Target, a bacterial serine acetyltransferase: MDRVYKNYVLMKKLYLKRIPVLPNLIRKYIRTVYGCDIFYTSEIGMGTRFPHNGTGVVIHSDAKIGENTIIYQNVTIGGLKGQGPPTIGNNVLIGAGACLLGEIKIGDNVQIGANAVVVKDIPSNATAIGVPARIIER

Starting nanobody: QLQLVESGGGLVQAGGSMRLSCAASGTDDLFYAGWHRQAPGKQRELVAKIMNVAPTYDDSVKGRFTISRDNTKNTVYLQMNSLKVEDTAVYYCAAQDPADVGQLYWGQGTQVTVSS

Predicted complex (target, then binder):
Amino acid sequence: MDRVYKNYVLMKKLYLKRIPVLPNLIRKYIRTVYGCDIFYTSEIGMGTRFPHNGTGVVIHSDAKIGENTIIYQNVTIGGLKGQGPPTIGNNVLIGAGACLLGEIKIGDNVQIGANAVVVKDIPSNATAIGVPARIIER
Amino acid sequence: QLQLVESGGGLVQAGGSMRLSCAASGTDDLFYAGWHRQAPGKQRELVAKIMNVAPTYDDSVKGRFTISRDNTKNTVYLQMNSLKVEDTAVYYCAAQDPADVGQLYWGQGTQVTVSS
Repeated sequence: MDRVYKNYVLMKKLYLKRIPVLPNLIRKYIRTVYGCDIFYTSEIGMGTRFPHNGTGVVIHSDAKIGENTIIYQNVTIGGLKGQGPPTIGNNVLIGAGACLLGEIKIGDNVQIGANAVVVKDIPSNATAIGVPARIIER
Repeated sequence: QLQLVESGGGLVQAGGSMRLSCAASGTDDLFYAGWHRQAPGKQRELVAKIMNVAPTYDDSVKGRFTISRDNTKNTVYLQMNSLKVEDTAVYYCAAQDPADVGQLYWGQGTQVTVSS
């Protein structure tokens, strides 16, 4: 199990058991030790991994992320002008430095290129790259 | 740089089975991997792909071929069952480096020959 994900699961488990203080201490631990900002209100599916211990990753407190997704370093999953966060499906690769912003839907089996800026929906089975991100033909 | 080495090809009788292997080096992780084939006089075509844990198959091989991967060995497999003469081709492994999903890397190919 991925080290960041393991700590996220523990943090969320303690929150759901209504243990005071500890969930926030674990959040602070994840942020301080790994440089990764994840909150227990987010939903992150089983098998999701954070290469390089999620360094520089910021995930919106209300983000929904499916199973078996790979979130590389310096990824931002956030809101845009008060909208969002994104909803992200299963088996998604999010390349290093990518920004997924706003109330958008990312389908299943999607690849997001490094440093891509995604501000529109991406259908399942697509690859998106660039600033702003565009779907590419294979 | 991502490098791919195929193995496991050869001669097999129709109705038989064969397993191809593709060993990857030069990356810590494979997200996308696939098998393509090129029969004599034809264009290279996708046979099967796997995105992380989600396989997809060409209609001509559904139910006969299975793509899988072993993350501990950084290796992708193609199990080919109920082989037909029309499956005869050079089979190529393809993969993408997660750092550059715009570029597809190819192995050297392995010959599969199905005799009647």

The site combined the target's strand residues Ile70, Leu93, Gln111 and Thr127 with largely polar loops. In the nanobody's CDR1, Phe31 covered target Ile70 and Leu93, and Asp29 paired with target Arg49. CDR2 met target Asn68 and Asn109, while CDR3 reached from target Tyr72 to Thr127.

Every structure and binding effect described here was predicted by computation, not measured. Both chains are numbered sequentially, without an antibody scheme. Replacements were made in the parent, the best nanobody at that point, and compared with it.

## Design 1: position 52

Changing Asn52 to Ser decreased predicted affinity. The asparagine had hydrogen-bonded to the backbone of target Asn68. Serine may have been too short to reach it, although the variant could not be placed reliably.

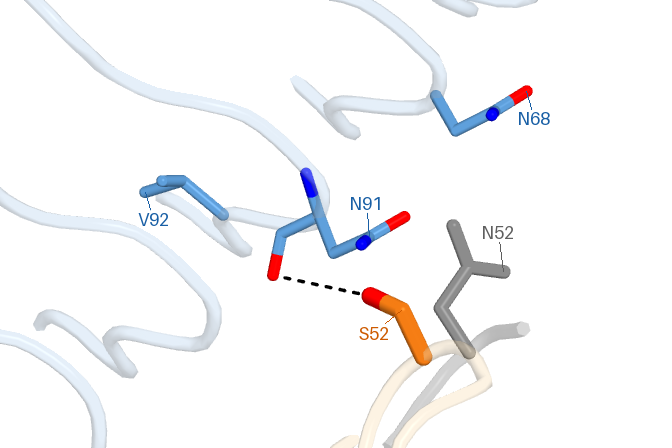
Asn52 to Ser, with the old side chain gray, the new one orange, and target Asn68, Asn91 and Val92 blue. In every panel, a dashed line is a polar contact in that particular model; only those that persist from model to model count as bonds in the text.

## Design 2: position 101

Predicted affinity fell with Val101 to Trp. This CDR3 valine had rested against target Gln111 and Thr127. No dependable binding arrangement emerged for the variant, perhaps because the indole needed more room.

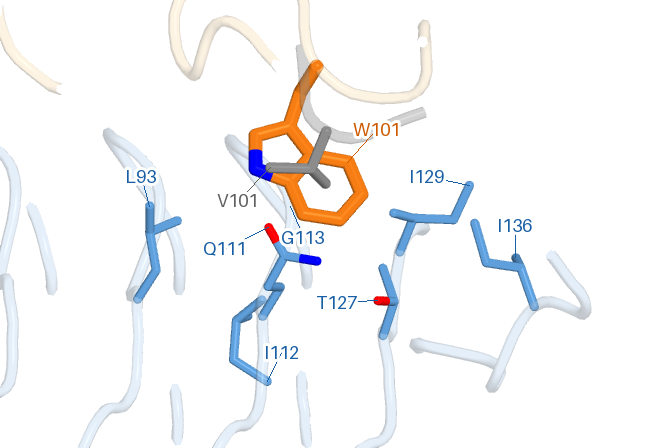
Val101 to Trp, overlaid on the parent's pose, near target Gln111 and Thr127.

## Design 3: position 53

Val53 to Ile left predicted affinity essentially unchanged. Either CDR2 side chain only grazed target Asn68 and Asn91, so the extra carbon apparently found little to cover. Valine stayed.

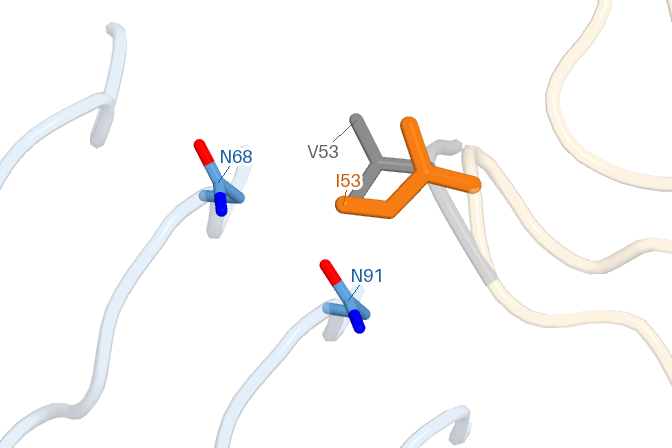
Val53 to Ile beside target Asn68 and Asn91.

## Design 4: position 52

Asn52 to Tyr lowered predicted affinity. A large ring replaced the small amide that had bonded to the backbone of target Asn68. A poor fit was plausible, but the new contacts remained uncertain.

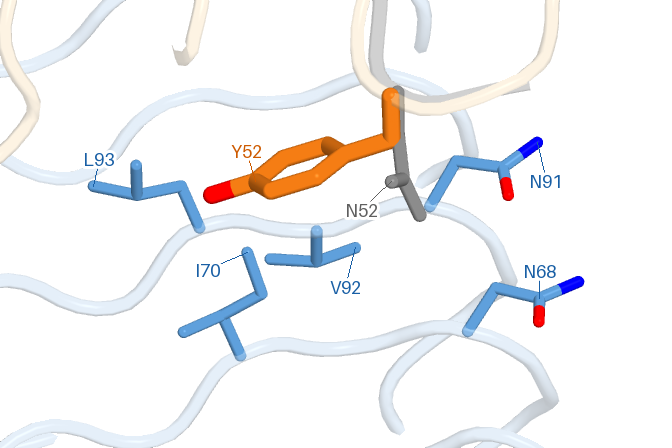
Asn52 to Tyr, overlaid on the parent's pose, near target Asn68, Ile70 and Asn91.

## Design 5: positions 31 and 32

Together, Phe31 to Met and Tyr32 to Leu decreased predicted affinity. Phe31 had lain against target Ile70, Asn91, Val92, Leu93 and Gln111, whereas Tyr32 had merely brushed Gln111. Removing both rings might have disturbed packing or the shape of CDR1, but the complex was poorly defined, and neither replacement could be blamed alone.

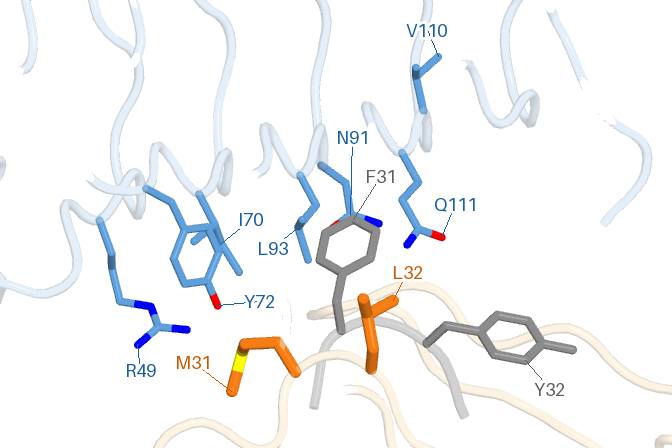
Phe31 to Met and Tyr32 to Leu, with target Ile70, Leu93 and Gln111.

## Design 6: position 98

A decrease in predicted affinity followed Pro98 to Val. Proline had packed against target Tyr72 and Leu93, and its ring probably also steadied the CDR3 backbone. Valine, nonpolar but lacking that constraint, gave no convincing complex.

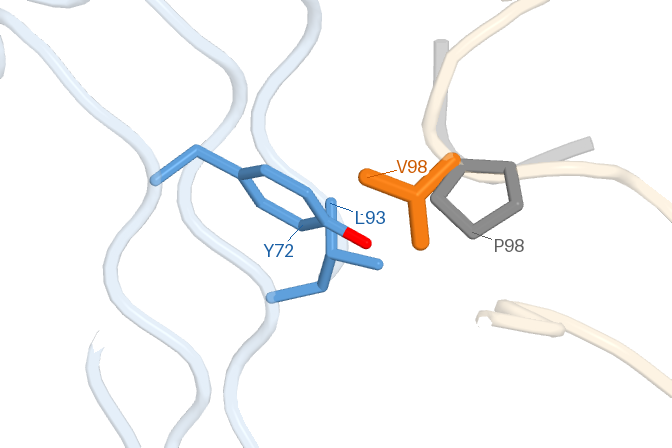
Pro98 to Val, overlaid on the parent's pose, beside target Tyr72 and Leu93.

## Design 7: positions 54 and 104

Ala54 to Gln combined with Leu104 to Asp increased predicted affinity, making this design the parent. Both original residues had made only marginal contact. In CDR2, the longer Gln54 now lay against target Asn109, and in CDR3, Asp104 offered target Arg138 a complementary charge and formed a salt bridge. The binder's Met51 also gained a backbone hydrogen bond to target Asn91. Either replacement, or both, could have supplied the benefit.

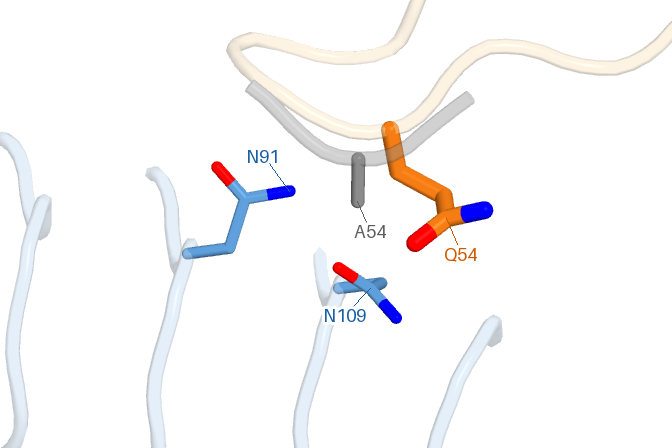
Ala54 to Gln beside target Asn91 and Asn109.

## Design 8: position 102

With Gly102 to Ala, predicted affinity rose, and the replacement was kept. Glycine had skimmed target Ile136, and alanine added only faint contact with target Ile129 and Arg138. These contacts hardly explained the gain, though alanine may have made CDR3 less flexible.

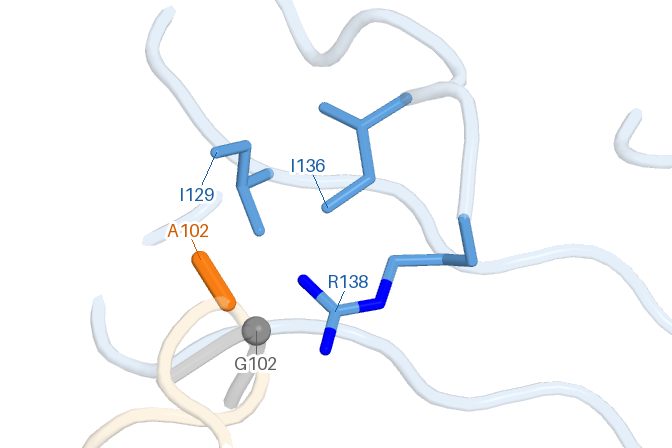
Gly102 to Ala near target Ile129, Ile136 and Arg138.

## Design 9: position 99

Ala99 to Met raised predicted affinity and was carried forward. Alanine had scarcely reached target Ala114, whereas methionine extended from CDR3 onto target Tyr72 and Ala96. Its long, pliable side chain probably buried nonpolar surface beyond the reach of a methyl group.

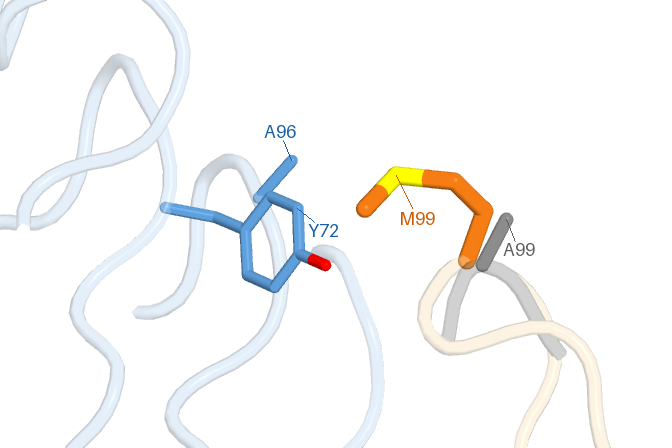
Ala99 to Met with target Tyr72 and Ala96.

## Design 10: position 51

Predicted affinity decreased on changing Met51 to Glu. The backbone hydrogen bond to target Asn91 survived, but packing against target Gln111 disappeared. In CDR3, Gln96 lost its hydrogen bond to that glutamine, Val101 no longer rested on it, and Ala102 lost a backbone hydrogen bond that it had by then formed to target Arg138. A carboxylate in place of a nonpolar group seemed to unsettle the region around Gln111.

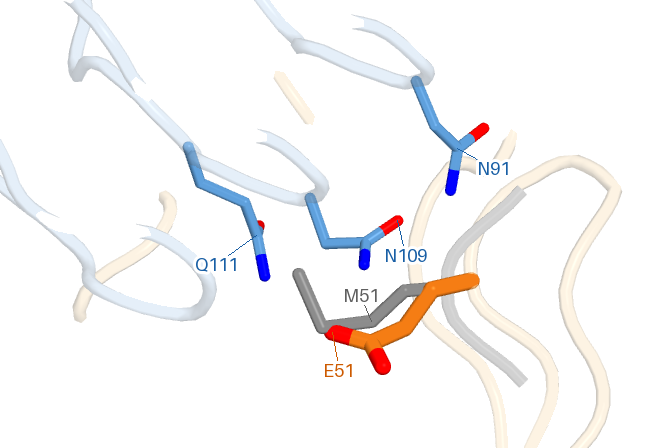
Met51 to Glu near target Asn91, Asn109 and Gln111.

## Design 11: position 52

Asn52 to His brought a large decrease in predicted affinity. In this parent, asparagine bonded to the backbone of target Asn68 and also made a hydrogen bond and packing contact with target Asn91. The variant had no well-defined placement, suggesting that imidazole, although polar, could not reproduce that geometry.

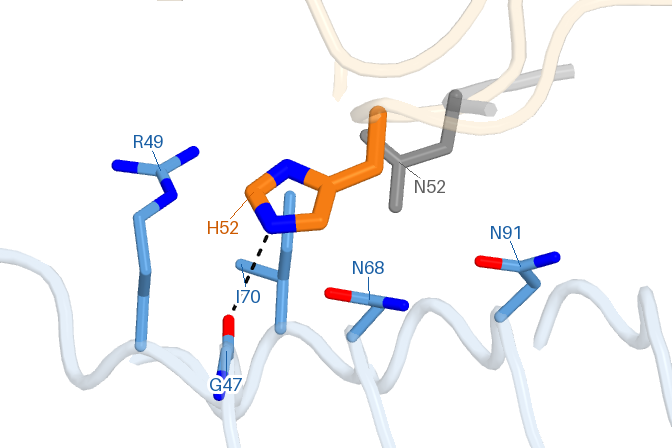
Asn52 to His among target Arg49, Asn68, Ile70 and Asn91.

## Design 12: position 101

Predicted affinity dropped sharply with Val101 to Tyr. Besides contacting target Gln111 and Thr127, the parent's valine made a backbone hydrogen bond to target Arg138. As with tryptophan, no reliable complex resulted, consistent with a space too tight for an aromatic ring.

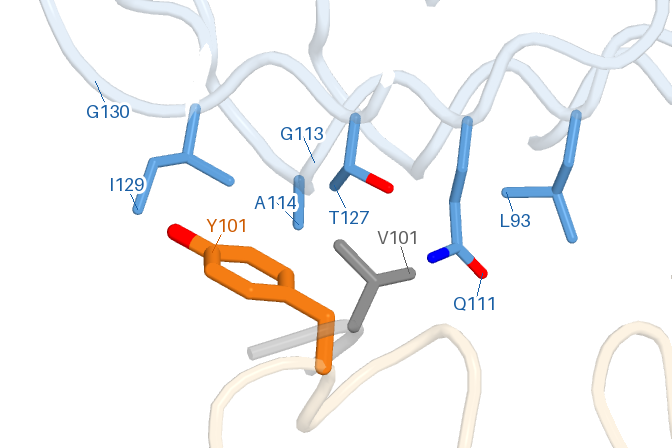
Val101 to Tyr near target Gln111, Thr127 and Ile129.

## Design 13: position 52

Asn52 to Gln greatly decreased predicted affinity. Glutamine retained the amide, but its extra methylene probably carried that group out of register with target Asn68 and Asn91. Its actual contacts could not be assigned with confidence.

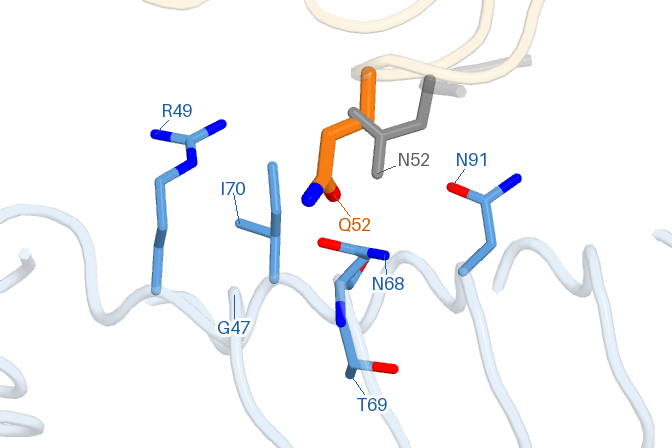
Asn52 to Gln among target Asn68, Thr69, Ile70 and Asn91.

## Design 14: position 31

Phe31 to Ile increased predicted affinity and gave a new parent. Isoleucine kept the packing against target Ile70 and Leu93 while giving up Asn91, Val92 and Gln111. The binder's Met51 gained packing against target Asn91, and Asn52 against target Ile70, although Pro98 parted from target Leu93. The smaller, branched side chain may have let CDR2 settle closer. Methionine had been tried here only alongside a second replacement, so it offered no clean comparison.

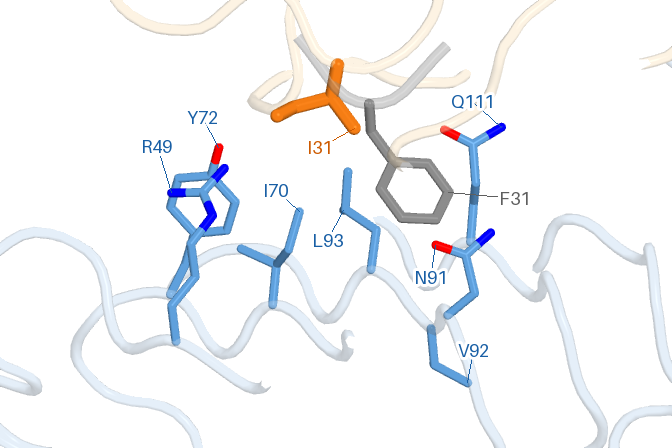
Phe31 to Ile with target Ile70, Asn91, Leu93 and Gln111.

## Design 15: position 96

Predicted affinity held roughly steady after Gln96 to His, and the parent was retained. Histidine preserved the hydrogen bond to target Gln111 and added one to target Arg138, but the binder's Val101 lost its packing against Gln111. Gain and loss may have cancelled.

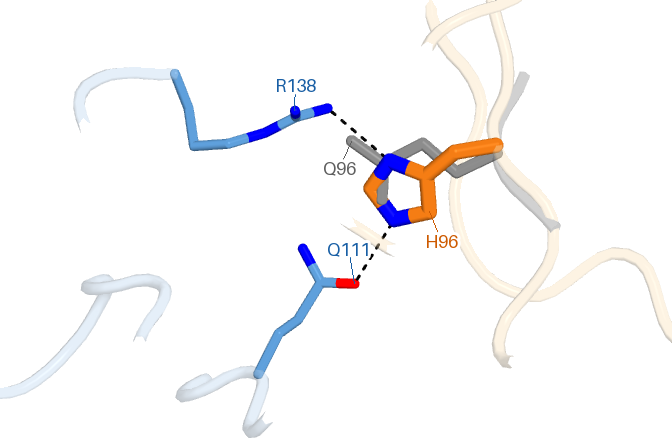
Gln96 to His with target Gln111 and Arg138.

## Design 16: positions 29 and 96

Pairing Asp29 to Val with Gln96 to Asp lowered predicted affinity. Asp29 had formed a salt bridge with target Arg49 and a hydrogen bond with target Tyr72, while valine made no lasting contact. Asp96 traded the hydrogen bond to target Gln111 for a salt bridge with target Arg138. Elsewhere, Asn52 gained a hydrogen bond to target Arg49, and Val101 came away from target Gln111. The new bonds apparently did not repay the losses, though the two replacements' effects could not be separated.

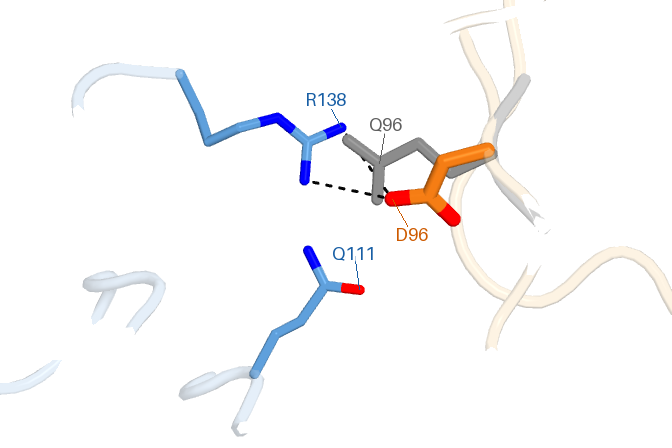
Gln96 to Asp with target Gln111 and Arg138.

## The resulting nanobody

Design 14 was the best, with predicted affinity far above the start and a confidently modelled interface. It carried Phe31 to Ile, Ala54 to Gln, Ala99 to Met, Gly102 to Ala and Leu104 to Asp.

Final sequence: QLQLVESGGGLVQAGGSMRLSCAASGTDDLIYAGWHRQAPGKQRELVAKIMNVQPTYDDSVKGRFTISRDNTKNTVYLQMNSLKVEDTAVYYCAAQDPMDVAQDYWGQGTQVTVSS

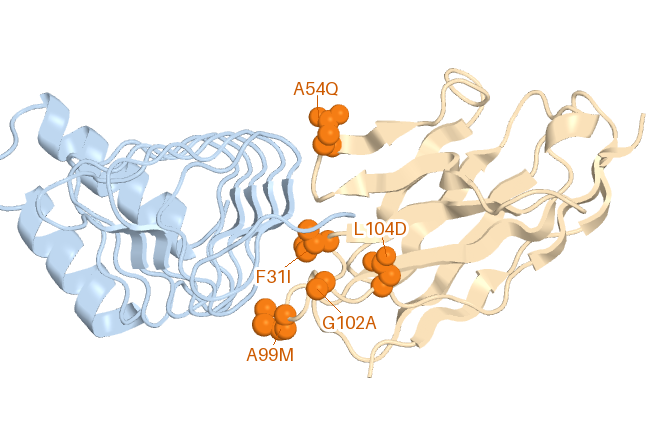
The final complex, with the target pale blue, the nanobody pale orange, and side chains differing from the start as orange spheres.

The predictions favored compact nonpolar side chains at the center of the interface: Ile31 on target Ile70 and Leu93, Pro98 on target Tyr72, and Val101 on target Gln111 and Thr127. Methionine suited position 51, against target Asn91, Asn109 and Gln111, and position 99, against target Tyr72 and Ala96. Alanine was preferred to glycine at 102.

Among polar contacts, they favored Asn52, bonded to target Asn68 and Asn91, over every alternative tried, and accepted glutamine or histidine at 96 as a partner for target Gln111. The best design also set Asp29 and Asp104 opposite target Arg49 and Arg138, and Gln54 against target Asn109, although none of these was tested alone. The predictions argued against altering Asn52 or Pro98, placing large aromatics at 101, or introducing a negative charge at 51.